Antibody variants against an EexN family lipoprotein

The surface covered by the binder was mostly helical, with a few loop residues, and it mixed hydrophobic side chains with charged and polar ones. It belonged to a bacterial EexN family lipoprotein, of which the sequence used here may be a single domain. The binder was an antibody Fv, made of VH and VL.

Target sequence: MKKIATIASALIICLSMTGCDDKTSVEWYVKHHEDMFSKYTECLLADSWHEVSCQNVRSAMNLEMEKPDVQDGLAAAREKLIERNRNLMGHK

Starting sequence: VH: QVQLVQSGAEVKKPGASVKVSCKASGYTFNKYYINWVRQAPGQGLEWMGDIFPSRRHTQYDKKFQGRVTMTRDTSISTAYMELSRLRSDDTAVYYCARTDPVESSHFDMDVWGQGTTVTVSS VL: DIQMTQSPSFLSASVGDRVTITCRASQGIVGFLAWYQQKPEKAPKRLIYAGSSLQSGVPSRFSGSGSGTEFTLTISSLQPEDFATYYCQQSLLLPFTFGQGTKLEIK

This is the structural model for those sequences.
């Protein structure tokens, strides 16, 4: 029951602030697949896996991999990586 | 336990085709790329191409373009590589190997099959 | 195609030695490099990926370093089971190419 007071305090702070959603959490990405694919692609191209938001989106991708749209989103992200690497060569 | 098990050795004549199978177990087949790599006797390793099983997306080394076809049957978690118009210099051990596309930004191969020896001789 | 050149092609060393194998790319590959170990009659086994990341389950005596065009694999204290051929592989551009290999013998 004492946990309620702590939770209520956190909820009051969040409710008084616009844009309090954590749009970089694993839970958020699992529920918002378009944002998950966009962030995953960003992280993949930057190789920025040390960043917490990138770790979170990678975790969300792993959790959701059984879903067909996630399989398609992963393949699309990797196609972009292959093309980025090709463009580093300065042609094709 | 994650495992890739390949079909048995093949002996072929020049001009024939060979189809090697690679059966996956211990993981979700659709989540991983399957690469094909060959090794001629006494030689190094040569990447041939890959396939992403959940989509019919393939990439081939241009050296094999027109002769190689990579396919899969997701219902039995099996990938296939078919090489046509065989020549004696296609004699090699053919390996399948998977890439974790979510964890690996670098297309490296974490688990390999045991290899399939293909001998092409007159 | 990106050419990968390993040195030395052949190496003989004693148990306990520090061993270094070098891999050189014909152009910069931005850390798109893996190291594999292959024992006779066996499939390759990944040791190092992304230039320096150690594969889970690989002994810590193995390490990778380098970037751009020059990469090294180091075995800090050679063990008898390290007798094998070692390959580097670039994966920046298709086709993904391997070095010619370094055969390591234990004396």
């Amino acid at each position: 029951m004492k946990k309620i007071a702590t939770i209520a305090s956190a909820l009051i702070i969040c409710l008084s602030m616009t844009g309090c959603d954590d749009k970089t959490s694993v839970e958020w990405y699992v529920k918002h697949h378009e944002d998950m694919f966009s962030k995953y692609t960003e992280c993949l191209l930057a190789d920025s896996w040390h960043e917490v938001s990138c770790q979170n989106v990678r975790s969300a991708m792993n959790l959701e991999m059984e879903k067909p749209d996630v399989q398609d989103g992963l393949a699309a992200a990797r196609e972009k990586l292959i093309e980025r690497n090709r463009n580093l060569m300065g042609h094709k | 336990q994650v495992q890739l098990v390949q079909s048995g050795a093949e002996v072929k004549k020049p001009g024939a085709s060979v189809k090697v199978s690679c059966k996956a177990s211990g993981y979700t087949f659709n989540k991983y790329y399957i690469n094909w790599v060959r090794q001629a006797p006494g030689q190094g390793l040569e990447w041939m191409g890959d396939i992403f099983p959940s989509r019919r997306h393939t990439q081939y080394d241009k050296k094999f373009q027109g002769r190689v076809t990579m396919t899969r049957d997701t219902s039995i978690s099996t990938a296939y590589m078919e090489l046509s118009r065989l020549r004696s210099d296609d004699t090699a051990v053919y390996y399948c190997a998977r890439t974790d596309p979510v964890e690996s930004s670098h297309f490296d191969m974490d688990v390999w099959g045991q290899g399939t020896t293909v001998t092409v001789s007159s | 195609d990106i050419q990968m050149t390993q040195s030395p092609s052949f190496l003989s060393a004693s148990v306990g030695d520090r061993v270094t194998i070098t891999c050189r790319a014909s152009q910069g590959i931005v850390g798109f490099l893996a190291w594999y170990q292959q024992k006779p009659e066996k499939a390759p086994k990944r040791l190092i990926y992304a230039g320096s990341s150690l594969q889970s389950g690989v002994p810590s005596r193995f390490s990778g370093s380098g970037s751009g065009t020059e990469f090294t694999l180091t075995i800090s204290s050679l063990q008898p089971e390290d007798f094998a051929t070692y390959y580097c592989q670039q994966s920046l551009l298709l086709p993904f190419t391997f070095g010619q290999g370094t055969k390591l013998e234990i004396k």

All structures and changes in binding came from a computational model that scored predicted interfaces, and none was measured. Residues were numbered sequentially along each chain. Each design was built from, and compared with, the best sequence up to that point, called the parent sequence.

The first design carried VH S104L, in CDR-H3, and was inferior by the score. A small hydroxyl side chain gave way to a larger hydrophobic one. Neither this variant nor the starting Fv could be placed reliably on the target, so no contact could explain the decline.

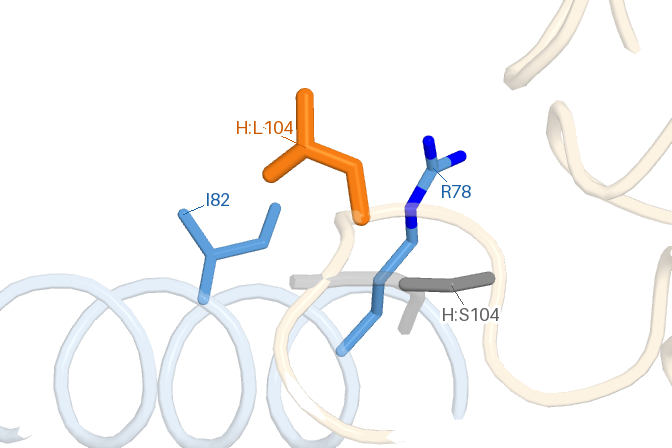
VH S104L near target Arg78 and Ile82, with the old binder laid onto the new pose, the old side chain gray, the new one orange and target residues blue. These views use one predicted model apiece and draw its polar contacts as dashes; the text counts only contacts that most of the models share.

With VH R55S+V102P, the Fv was less likely to bind, by the model. The pair removed a positive charge from CDR-H2 and constrained the backbone of CDR-H3. The binding orientation remained uncertain, and the loss could not be divided between the two mutations.

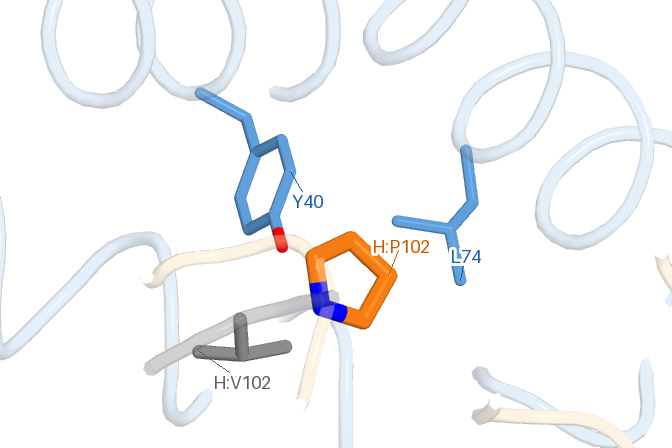
VH V102P near target Tyr40 and Leu74, with the old binder laid onto the new pose.

VH V102K was also inferior by the score. It replaced a compact, branched hydrocarbon in CDR-H3 with a long, charged side chain. This suggested that the position preferred valine's size or nonpolar character, although there was no dependable complex in which to check the idea.

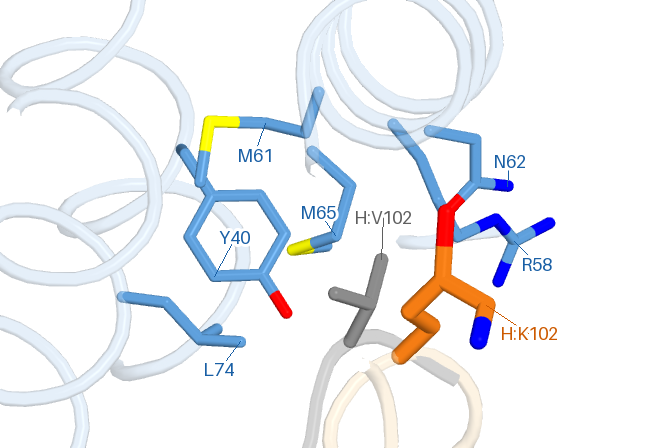
VH V102K with target Tyr40, Arg58, Met61, Asn62, Met65 and Leu74.

VH S54L left the score about where it was. Exchanging serine for leucine added hydrophobic bulk to CDR-H2, but the Fv still had no well-defined position on the target. The starting Fv remained the parent sequence.

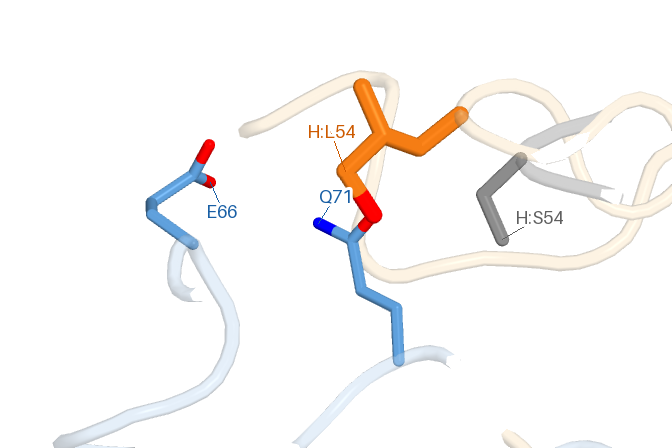
VH S54L with target Glu66 and Gln71.

VL F32Y made the Fv more likely to bind, by the model. The complex could now be predicted with confidence, and VL Tyr32, in CDR-L1, lay in glancing contact with target Leu81, Arg84 and Asn85. Tyrosine kept the aromatic ring and added a hydroxyl, which may have suited a place where a leucine adjoined polar side chains. Such light contacts explained the gain only in part. The mutation was carried forward.

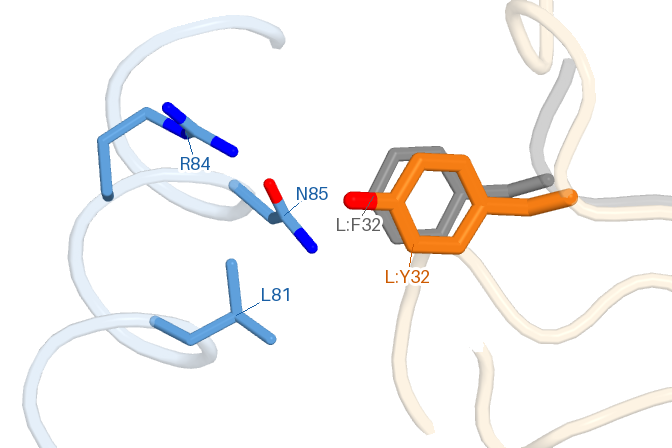
VL F32Y with target Leu81, Arg84 and Asn85.

Against this new parent sequence, VH N30S+S104W was inferior by the score. Beforehand, VH Asn30 in CDR-H1 had only grazed target Gln71, while VH Ser104 had made a backbone hydrogen bond with target Arg78. Afterward, the Fv could no longer be placed reliably. Together with the earlier leucine, the tryptophan hinted that bulk was unwelcome at VH position 104, but the CDR-H1 mutation may have contributed.

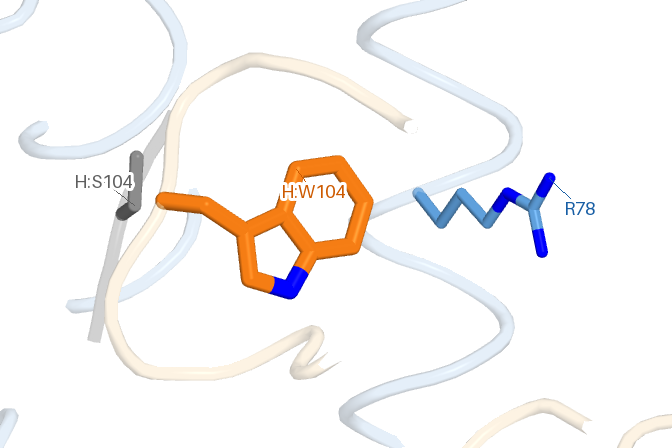
VH S104W with target Arg78.

The model judged VH R55K+S104T less likely to bind. In the parent sequence, VH Arg55 lay against target Asp72 and formed a salt bridge with it, and VH Ser104 had its backbone bond with target Arg78. Both substitutions were conservative, retaining a positive charge and a hydroxyl respectively, yet the predicted orientation became uncertain. Threonine's extra branch may have disturbed the loop, though neither mutation was tested alone.

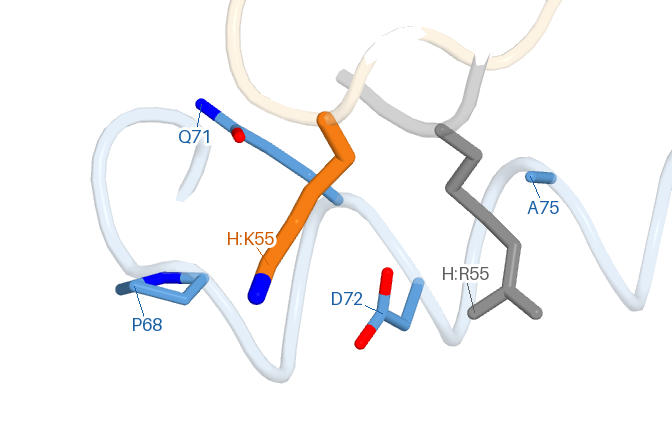
VH R55K with target Pro68, Gln71, Asp72 and Ala75.

VL L92Q, in CDR-L3, scored about level with the parent sequence. The leucine had rested against target Asn85 and Met89 and made a backbone hydrogen bond with Asn85. Glutamine retained only the packing against Asn85, and neighboring VL Leu93 lost its own contact with that residue. These losses did not account for the unchanged outcome. The parent sequence stayed as it was.

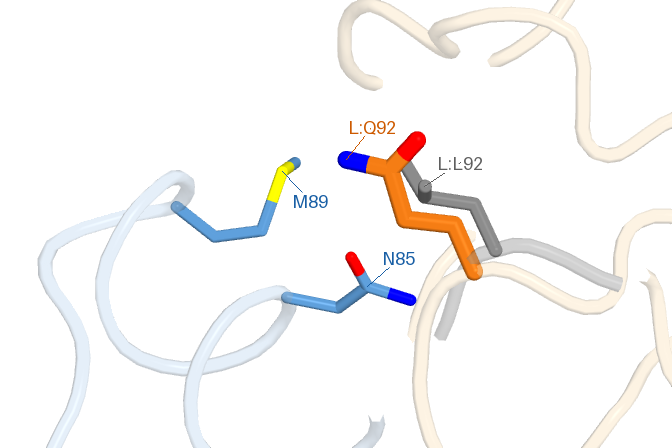
VL L92Q with target Asn85 and Met89.

With VH R55T, binding was about as likely as before, by the model. The arginine's salt bridge to target Asp72 disappeared, and the shorter threonine merely brushed target Gln71, Asp72 and Ala75. Elsewhere, VL Tyr32 gained a hydrogen bond to target Arg84. That bond may have compensated, or the salt bridge may have been worth little, as often happens when water competes for both charges. The threonine was not retained.

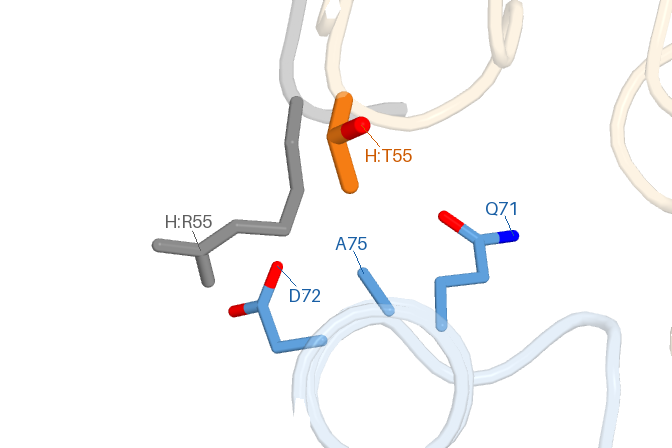
VH R55T with target Gln71, Asp72 and Ala75.

VL L93F was superior by the score. Leucine and phenylalanine at this CDR-L3 position both lay against target Asn85 and Met89, so the partners did not change. The gain may have come from a better fit, since a broad aromatic ring can sit well against both a flat amide and a flexible, sulfur-containing methionine. VL Phe93 entered the parent sequence.

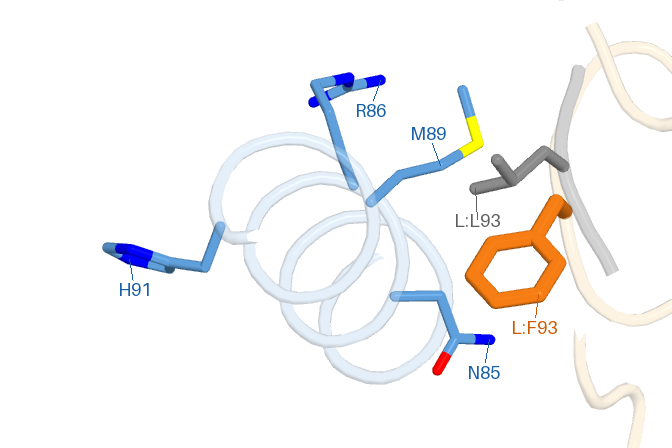
VL L93F with target Asn85, Arg86, Met89 and His91.

VH F107I made no appreciable difference to the score. The phenylalanine in CDR-H3 had packed against target Arg78 and Leu81, whereas isoleucine only just reached Arg78. A smaller hydrophobic residue was apparently tolerated despite the reduced contact, but it offered no advantage and phenylalanine stayed.

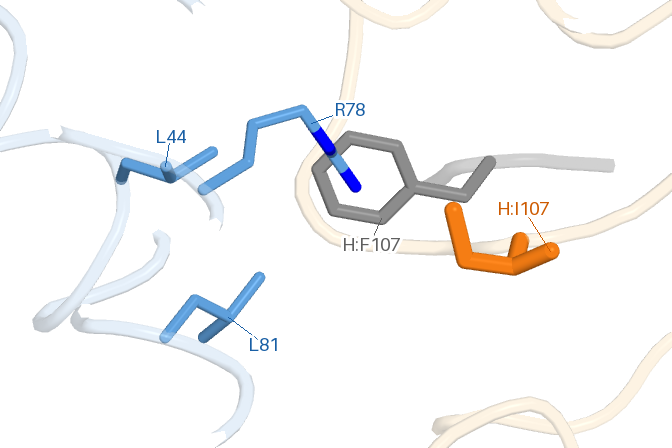
VH F107I with target Leu44, Arg78 and Leu81.

The design carrying VH V102Y was less likely to bind, by the model. Valine had nestled among target Asn62, Met65 and Leu74, and tyrosine kept only the Leu74 contact. A new backbone hydrogen bond between VH His106 and target Arg78 did not make up the difference. The larger side chain thus engaged less of the site, which suggested that its ring could not settle where valine had.

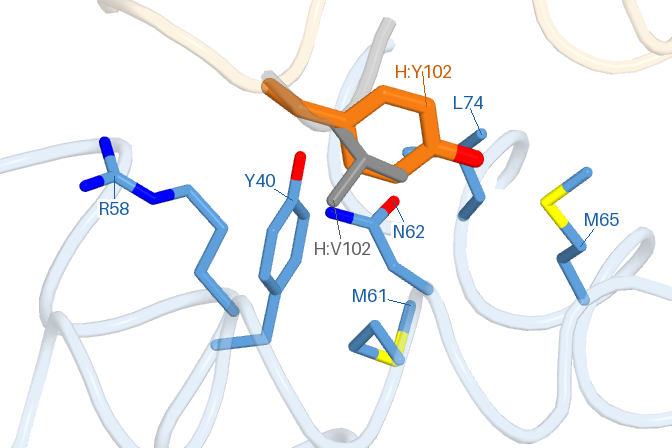
VH V102Y with target Tyr40, Arg58, Met61, Asn62, Met65 and Leu74.

One position earlier in CDR-H3, VH P101W proved inferior by the score. The proline had contacted target Leu74 and made a backbone hydrogen bond with target Tyr40. With tryptophan, no trustworthy arrangement of the complex emerged. Proline may have held the loop in a shape suited to both contacts, or tryptophan may simply have been too large.

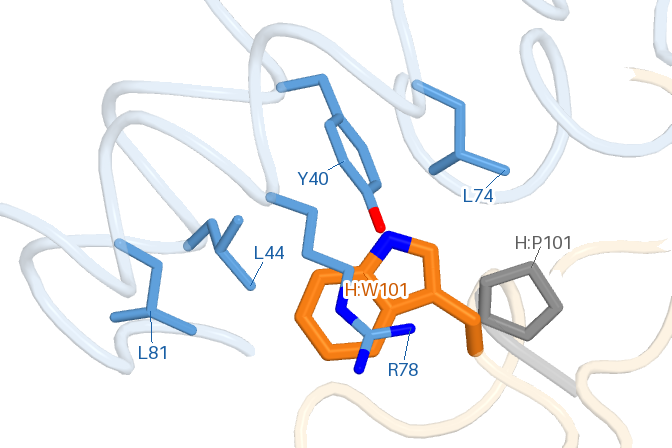
VH P101W with target Tyr40, Leu44, Leu74, Arg78 and Leu81.

VH S54A gave an Fv that was more likely to bind, by the model. Both serine and alanine sat against target Gln71, so the contacts offered no clear explanation. Removing a hydroxyl with no hydrogen-bonding partner on the target might have made the position easier to bury. Leucine had brought no gain here, albeit in a parent sequence of uncertain orientation, so small size may also have mattered. The alanine was kept.

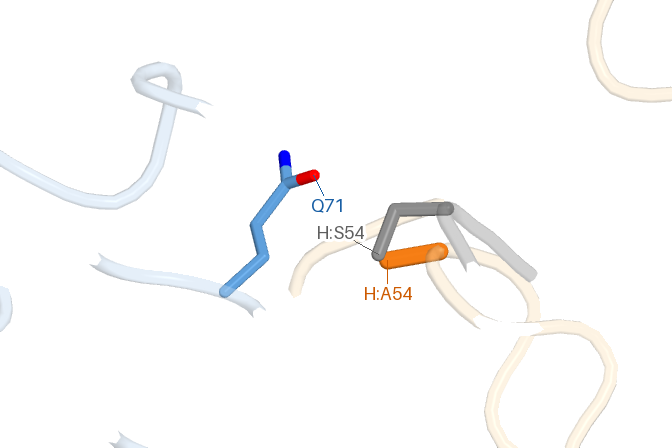
VH S54A with target Gln71.

VH Y33K + VL L94G was far inferior by the score. VH Tyr33 in CDR-H1 had lain against target Arg78, and VL Leu94 in CDR-L3 against target Ile82. The variant could not be positioned with confidence. Lysine plausibly brought a repelling charge near the arginine, while glycine removed a hydrophobic side chain and may have loosened its loop. Either mutation, or both, could have caused the large decline.

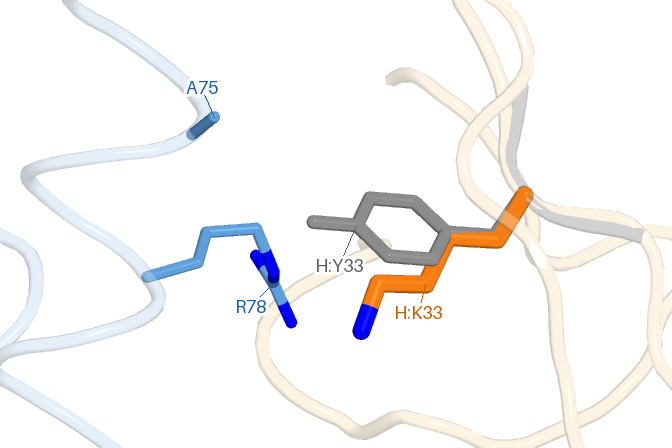
VH Y33K near target Ala75 and Arg78, with the variant laid onto the earlier design's pose.

VH V102P, now on its own, made the Fv far less likely to bind, by the model. Proline preserved valine's backbone hydrogen bond with target Tyr40 and its contact with Leu74, but no longer packed against Asn62 or Met65. Adjacent VH Pro101 lost both its bond to target Tyr40 and its contact with Leu74, and VH Arg55 lost contact with target Ala75. Two consecutive prolines probably forced CDR-H3 into a less suitable shape, spreading the damage beyond the mutated residue.

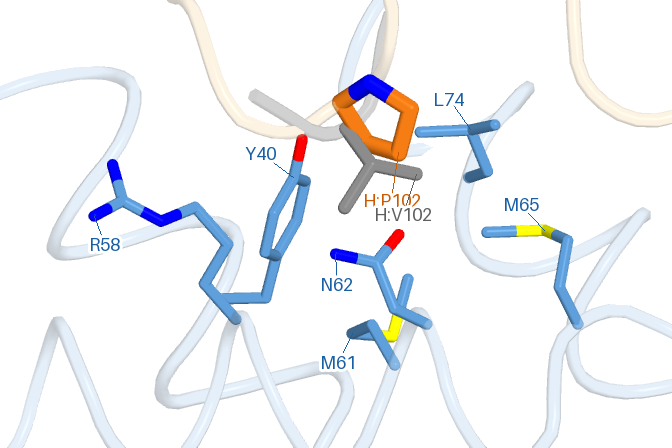
VH V102P with target Tyr40, Arg58, Met61, Asn62, Met65 and Leu74.

VL L92Q+F96Y, both in CDR-L3, was far superior by the score. VL Gln92 kept the leucine's packing and backbone hydrogen bond with target Asn85 and added a side-chain hydrogen bond to it. VL Phe96 had made no consistent contact with the target, whereas tyrosine, with its added hydroxyl, formed a hydrogen bond to target Arg78.

The VH contacts shifted as well. VH Thr28, Phe52 and Gln59 gained packing against target Glu66, Gln71 and Ile82, respectively. Meanwhile, VH Arg55 lost its packing against target Ala75, VH Glu103 its packing against target Arg58, and VH Val102 its backbone bond with target Tyr40. Because VL L92Q alone had been neutral in an earlier parent sequence, the tyrosine was a plausible contributor. It was never tested separately, however, and the glutamine now had a different neighbor in VL Phe93, so the credit belonged to the pair. Both mutations were kept.

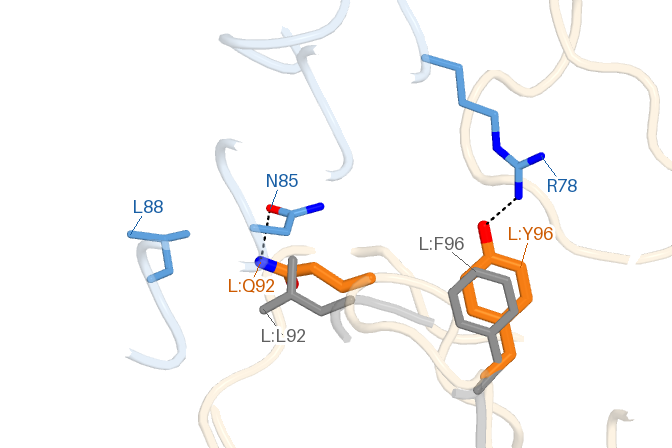
VL L92Q+F96Y with target Arg78, Asn85 and Leu88.

The best design overall combined VH S54A with VL F32Y+L92Q+L93F+F96Y. By the model, it was far more likely to bind than the starting Fv, and its interface was predicted with confidence.

Final sequence: VH: QVQLVQSGAEVKKPGASVKVSCKASGYTFNKYYINWVRQAPGQGLEWMGDIFPARRHTQYDKKFQGRVTMTRDTSISTAYMELSRLRSDDTAVYYCARTDPVESSHFDMDVWGQGTTVTVSS VL: DIQMTQSPSFLSASVGDRVTITCRASQGIVGYLAWYQQKPEKAPKRLIYAGSSLQSGVPSRFSGSGSGTEFTLTISSLQPEDFATYYCQQSQFLPYTFGQGTKLEIK

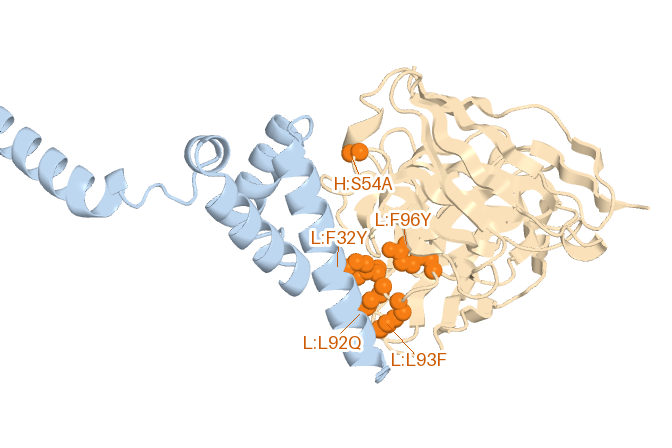
The whole final complex, with the target pale blue, the binder pale orange and the side chains that differ from the start as orange spheres.

Taken together, the predictions favored a binder that surrounded target Arg78 with aromatic and acidic partners. VH Tyr33 and Phe107 supplied packing, VH Asp50 a salt bridge and VL Tyr96 a hydrogen bond. Farther along the target, the preferred VL residues were tyrosine at 32 against Leu81, hydrophobic leucine at 94 against Ile82, and an aromatic ring at 93 against Asn85 and Met89. A hydrogen-bonding glutamine at VL 92 was favored in company with VL Tyr96.

In VH, the predictions favored a small nonpolar residue at 54 against target Gln71, proline at 101 beside target Tyr40 and Leu74, and a compact valine at 102 among target Arg58, Met61, Asn62, Met65 and Leu74. Hydrogen bonds from VH Thr28, His57, Ser105 and His106 extended the interface, although those positions were never varied. VH Arg55 and Phe107 tolerated threonine and isoleucine, respectively. The changes to avoid, by the model, were lysine, tyrosine or proline at VH 102, tryptophan at VH 101, added bulk at VH Ser104, and lysine at VH 33 combined with glycine at VL 94.